Fitting a nanobody to the loops of a plant RING domain

This site poses a problem of mixed chemistry. The target, a RING-type domain-containing protein from a flowering plant, offers loops in which acidic residues sit beside hydrophobic side chains and exposed backbone. A binder has to cover the greasy parts without burying a charge or polar group that has no partner.

Target sequence: MLLSVFLALFLPCAGKGLSAAELSKLPEVAAKELPMGNECAVCLDDIEPEQIARRIPVCNHGFHIECADRWLAKHPFCPVCRGKIDRERLVVDPDGGDGEDSPV

Starting nanobody: QVQLQESGGGLVQAGGSLRLSCAASGSISSINNAGWYRQAPGKEREFVAAIFTSGSTIYADSVKGRFTISRDNAKNTVYLQMNSLKPEDTAVYYCAVAVRRSGIQAYWGQGTQVTVSS

Every structure and outcome here comes from computer prediction, with no assay behind it. Residues are numbered sequentially along each chain, without an antibody numbering scheme, and all mutations are in the nanobody.

The starting sequence is the first working design. Its CDR1 meets target Leu44, CDR2 covers target Glu39, and CDR3 reaches target Cys43 and Asp45, while the framework contacts target Ala41, His75 and Val80 through Arg82.

The first candidate combines Phe52 to Met, Val97 to Phe and Ala98 to Thr. Think of it as a predicted downgrade to binding. Phe52 in CDR2 originally rests against target Glu39, Cys40 and Leu44, and both CDR3 residues lie by that same leucine. Trading away a flat ring while adding bulk nearby may spoil the fit, but no reliable complex emerges to show how.

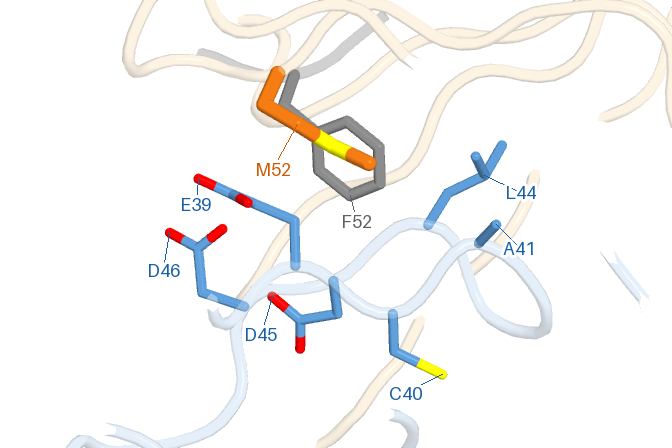
Phe52 to Met near target Glu39, Cys40 and Leu44, with the old side chain gray, the new one orange and target residues blue. In every panel, a dashed line is a polar contact in that particular model; the text goes by what most predictions agree on, which may be fewer bonds.

For Ile104 to Thr in CDR3, the predicted outcome is essentially no change. Isoleucine packs against target Cys43, whereas the smaller, more polar threonine only grazes it, so that contact seems to contribute little. The working design keeps isoleucine.

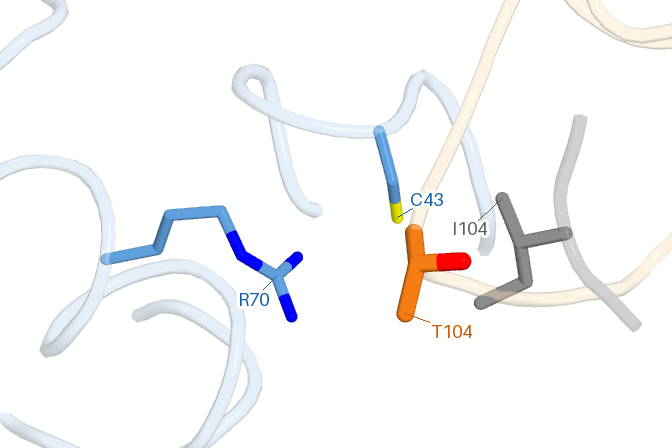
Ile104 to Thr beside target Cys43 and Arg70, with the old binder laid onto the new pose.

With Asn33 to Asp, Arg100 to Leu and Ile104 to Val, the nanobody is a worse predicted binder than the working design. Asn33 in CDR1 hydrogen-bonds to the backbone of target Leu44, Arg100 forms a salt bridge with target Asp45, and Ile104 covers target Cys43. The variant has no dependable pose, perhaps because it adds negative charge and removes positive charge beside an acidic loop.

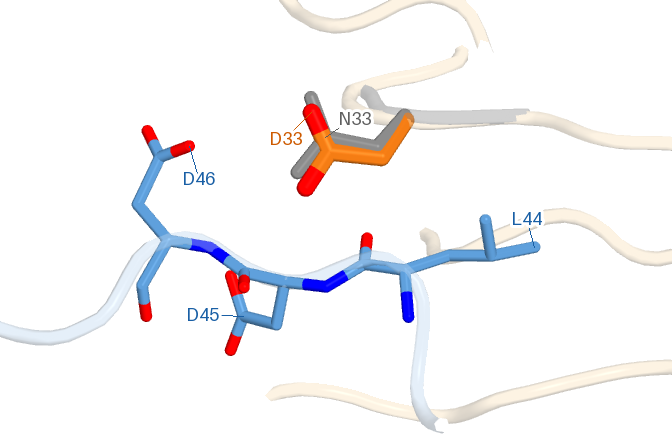
Asn33 to Asp near target Leu44, Asp45 and Asp46, overlaid on the earlier pose.

For Asn33 to Ser, Gly35 to Met and Phe52 to Tyr, the model expects binding to fall. All three positions border target Leu44, and the model cannot place the variant with confidence. Serine may be too short for the asparagine's hydrogen bond, or methionine too large for a glycine's space.

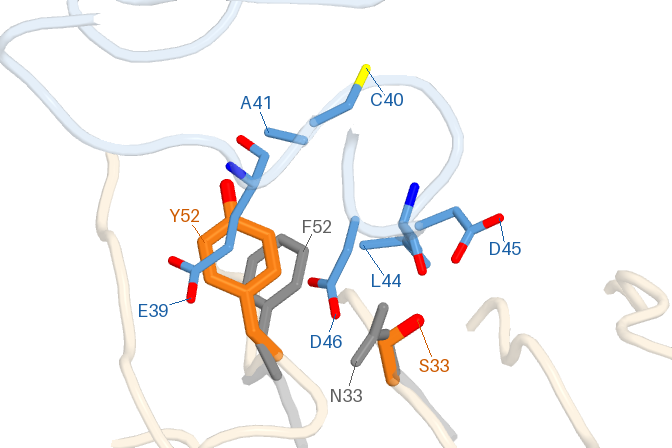
Phe52 to Tyr and Asn33 to Ser near target Glu39 and Leu44, overlaid on the earlier pose.

Arg100 to Phe, on its own, is a predicted step down. A phenyl ring cannot replace the salt bridge to target Asp45, and the docking becomes uncertain. The cause could be the missing charge, the hydrophobic bulk beside a carboxylate, or both.

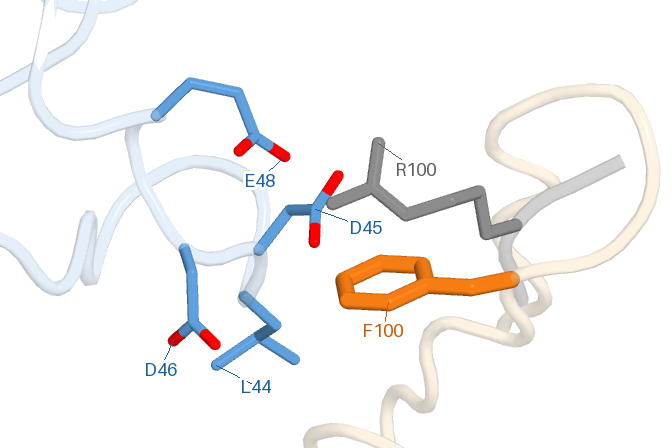
Arg100 to Phe near target Asp45 and Asp46, overlaid on the earlier pose.

The computed result of Ala34 to Thr, Phe52 to Lys and Ala98 to Arg is a loss, with no trustworthy pose. All three original residues touch target Leu44, Ala34 only lightly. Long, charged side chains are plausibly poor neighbors for this hydrophobic spot, even with acidic residues close by.

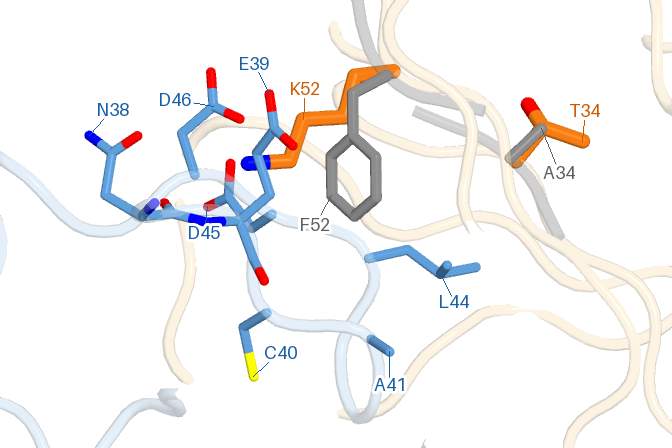
Phe52 to Lys and Ala34 to Thr near target Glu39 and Leu44, overlaid on the earlier pose.

Phe52 to Tyr, Ser56 to Asn and Ile58 to Thr give a weaker predicted binder than the working design. These CDR2 mutations disturb the ring over target Leu44, the hydrogen bond from Ser56 to target Glu39, and the packing of Ile58 against target Val80. Without a convincing complex, their effects cannot be separated.

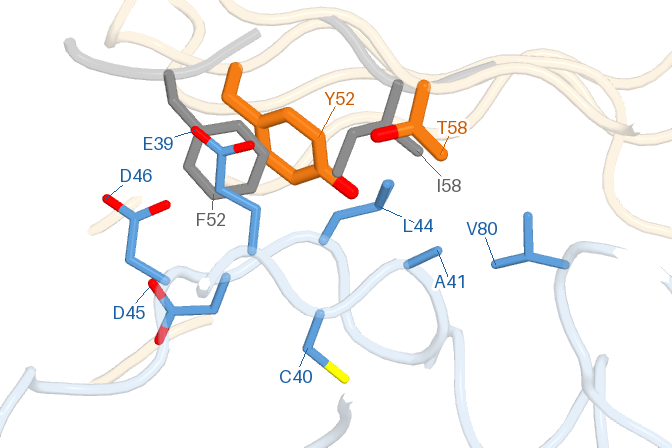
Phe52 to Tyr and Ile58 to Thr near target Glu39, Leu44 and Val80.

For Arg100 to Gly, Ser102 to Arg and Gln105 to Pro, the model expects binding to rise. The pose shifts, giving up both the salt bridge at position 100 and the packing of Ile104 on target Cys43. Arg102 brushes target Asp45, Gln51 and His64, where serine had no stable contact, and position 105 stays clear of the target. These light contacts hardly explain the gain, though glycine's flexibility and proline's rigidity may reshape CDR3. All three mutations enter the working design.

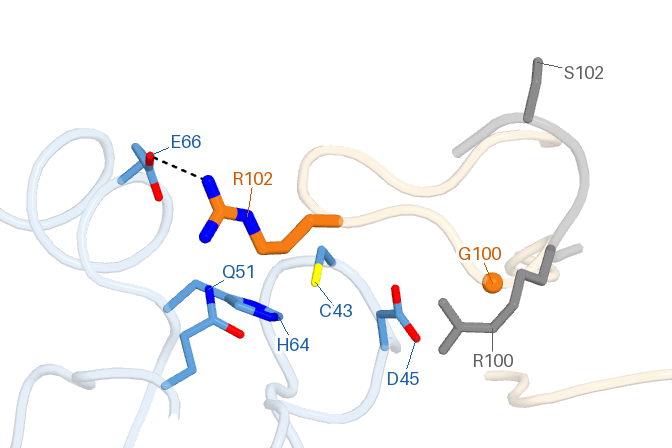
Ser102 to Arg and Arg100 to Gly near target Asp45, Gln51 and His64, with the old binder laid onto the new pose.

Think of Gly35 to Lys, Ala50 to Pro and Ile104 to Thr as a large downgrade to predicted binding. Gly35 and Ala50 skim target Leu44, while Ile104 is now off the target. No credible pose remains, possibly because lysine crowds the leucine or proline distorts the strand at the start of CDR2.

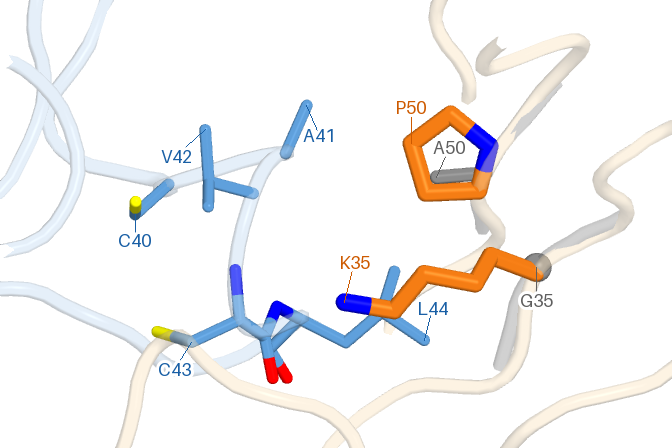
Gly35 to Lys and Ala50 to Pro near target Ala41 and Leu44, overlaid on the earlier pose.

The outcome of Ile58 to Asn, Ala98 to Asp and Gly100 to Ile is a steep predicted loss. Polar groups replace hydrocarbon beside target Val80 and Leu44, and a branched side chain may restrict the loop at position 100, which had no stable contact. Any of these could account for the unsettled docking.

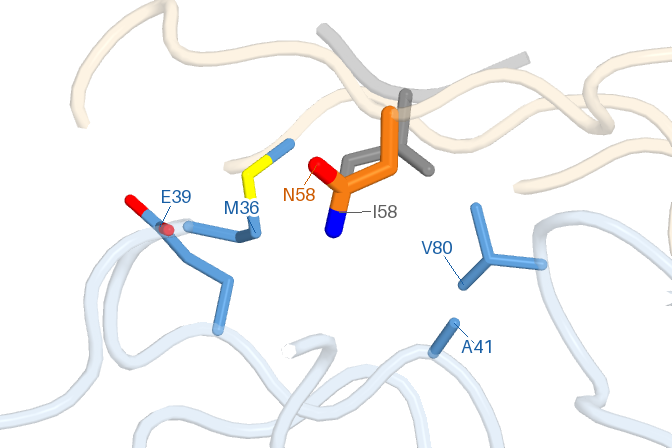
Ile58 to Asn near target Glu39, Ala41 and Val80.

Ala34 to Ile, Ser54 to His and Gly103 to Leu make a far worse predicted binder than the working design, with no reliable pose. Originally Ala34 grazes target Leu44, Ser54 hydrogen-bonds to target Glu39, and Gly103 has no lasting contact. Each replacement is larger, so crowding is a reasonable guess.

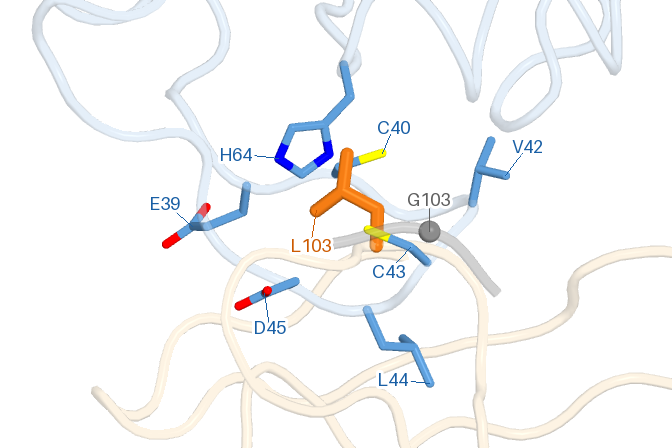
Gly103 to Leu near target Val42, Cys43 and Leu44, overlaid on the earlier pose.

For Tyr59 to Ile, Ala98 to Met and Pro105 to Met, modelled binding falls. Met98 packs against target Leu44 more fully than alanine does, and Ile58 gains contact with target Glu39. Position 59 still skims target Val80, and position 105 still misses the target. The contacts do not explain the decline: added packing need not mean a better design.

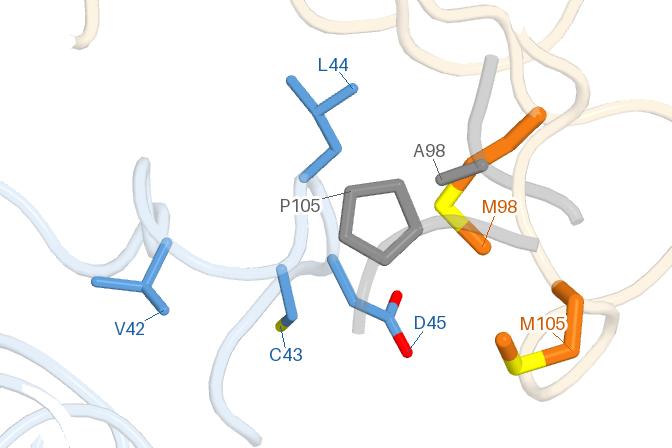
Ala98 to Met and Pro105 to Met near target Cys43, Leu44 and Asp45.

The single mutation Ser54 to Asp is a major predicted downgrade. It replaces a hydroxyl that hydrogen-bonds to target Glu39 with a carboxylate, and the model no longer finds a dependable pose. Repulsion between the two acids is the likely reason.

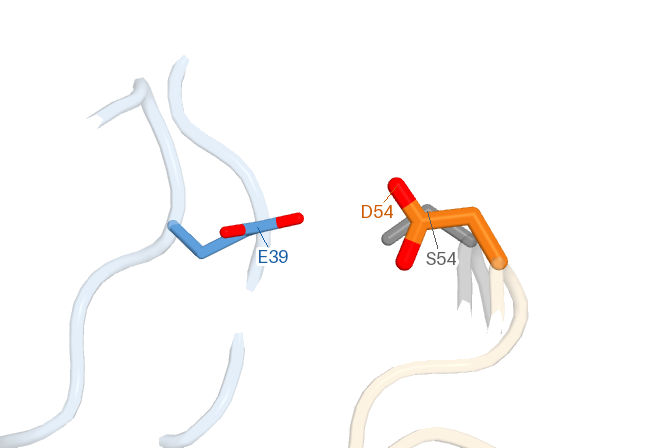
Ser54 to Asp beside target Glu39, overlaid on the earlier pose.

The computed outcome of Ala98 to Gly is a large improvement. Alanine grazes target Leu44, and glycine also brushes target Cys43 and Asp45, but the main changes lie elsewhere. Target Asp45 gains a hydrogen bond from the Gly100 backbone, a salt bridge with Arg102 and packing from Phe52, while Ser54 lets go of target Glu39. Removing one methyl group seems to let CDR3 settle around the aspartate. Gly98 joins the working design.

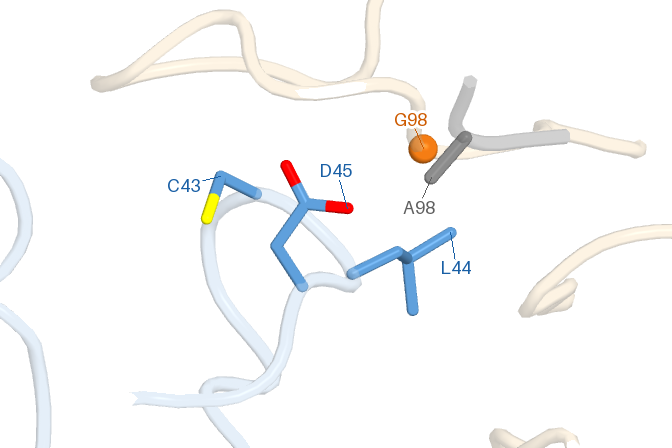
Ala98 to Gly beside target Cys43, Leu44 and Asp45.

Tyr59 to Trp, Arg102 to Lys and Gly103 to Phe yield a much poorer predicted binder, with no convincing pose. Besides its salt bridge, Arg102 now hydrogen-bonds to target His64 and packs against target Glu66 and Cys67. Lysine keeps the charge but lacks arginine's flat, many-donor head. The new rings may also clash where Gly103 skims target Val42 and Cys43, or where Tyr59 skims target Val80.

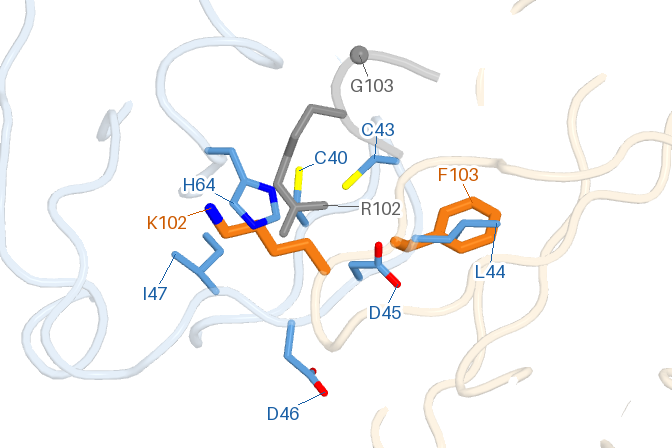
Arg102 to Lys and Gly103 to Phe near target Cys43, Asp45 and His64, overlaid on the earlier pose.

For Ala34 to Met, Val99 to Leu and Pro105 to Ala, the model expects binding to drop sharply. Pro105 now packs against target Cys43 and Leu44, whereas alanine merely brushes target Arg70. Position 34 still grazes the leucine, and Ala106 moves against it. However, position 99 and the Gly100 backbone lose target Asp45, and Arg102 leaves target Cys67, suggesting that CDR3 has slipped out of place.

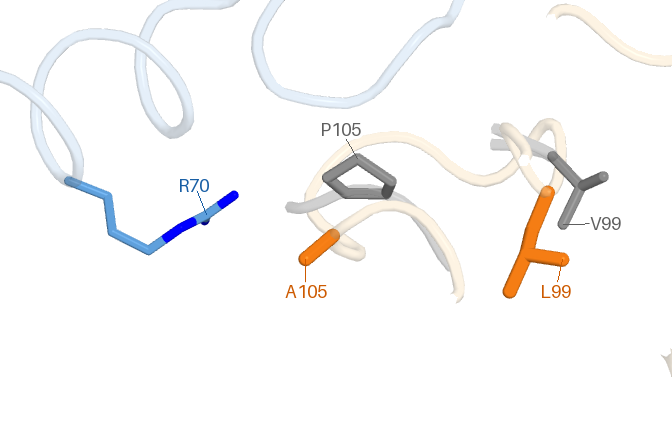
Pro105 to Ala and Val99 to Leu with target Arg70, the old binder laid onto the new pose.

Think of Gly98 to Gln, Gly100 to Asp and Gly103 to Ser as a severe predicted downgrade. Gln98 hydrogen-bonds to target Asp45, and Ser54 regains target Glu39. Yet the aspartate loses its contacts with position 100, Arg102 and Phe52, position 103 leaves the surface, and framework Glu44 loses its hydrogen bond to target His75. The loop probably needs the room or flexibility of glycine, and Asp100 may repel the acidic target.

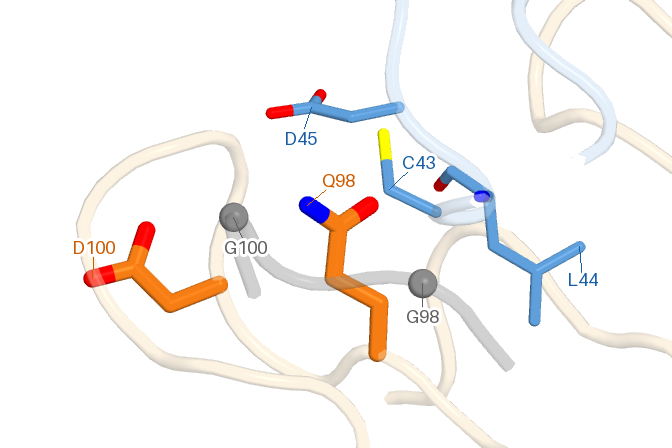
Gly98 to Gln and Gly100 to Asp near target Cys43, Leu44 and Asp45.

The predicted outcome of Asn32 to Ser, Val99 to Arg and Ile104 to Thr is an improvement. Before and after, position 32 has no stable contact, position 99 grazes target Asp45, and position 104 grazes target Val42 and Cys43. The contacts leave the gain unexplained, though extra positive charge near the acidic loop may help. All three mutations are kept.

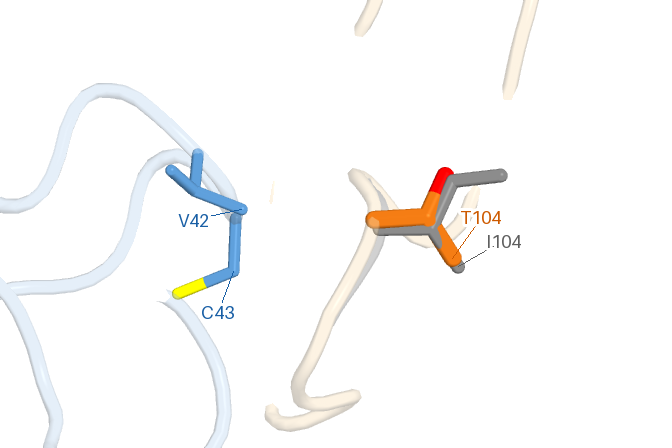
Ile104 to Thr beside target Val42 and Cys43.

This candidate is the best overall, with a confidently modelled interface and far better predicted binding than the start. It carries Ser32, Gly98, Arg99, Gly100, Arg102, Thr104 and Pro105.

Final nanobody: QVQLQESGGGLVQAGGSLRLSCAASGSISSISNAGWYRQAPGKEREFVAAIFTSGSTIYADSVKGRFTISRDNAKNTVYLQMNSLKPEDTAVYYCAVGRGRRGTPAYWGQGTQVTVSS

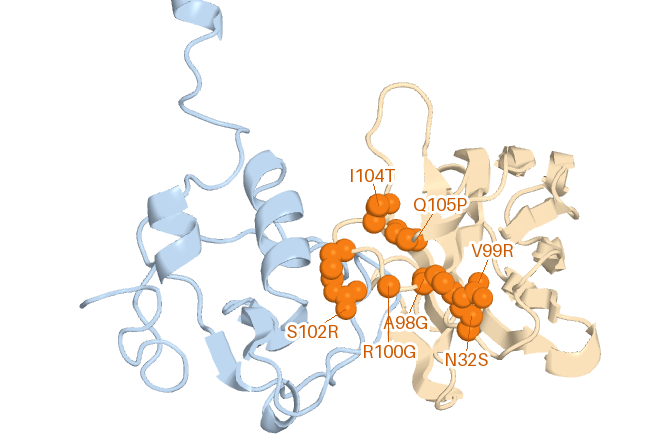
The final complex, with the target pale blue, the nanobody pale orange and side chains that differ from the start as orange spheres.

The predictions favor a binder that wraps target Leu44 and Asp45 closely. In CDR3, that means glycine at 98, the best-isolated gain. With less direct support, it also means glycines at 100 and 103, arginine at 102 to bridge target Asp45 and His64, and proline at 105 against target Cys43 and Leu44.

Elsewhere, the favored interface keeps Asn33 bonded to the backbone of target Leu44, the Phe52 ring over its side chain, the Ser56 hydroxyl at target Glu39, and hydrophobic Ile58 and Phe47 on target Val80. Framework Tyr37, Glu44 and Glu46 supply polar partners for the backbone of target Ala41, for target His75 and for target Arg82, respectively, though none is tested by mutation. The predictions argue against an acid at position 54 and, more tentatively, against new acids near target Asp45 or extra bulk at the small positions around target Leu44.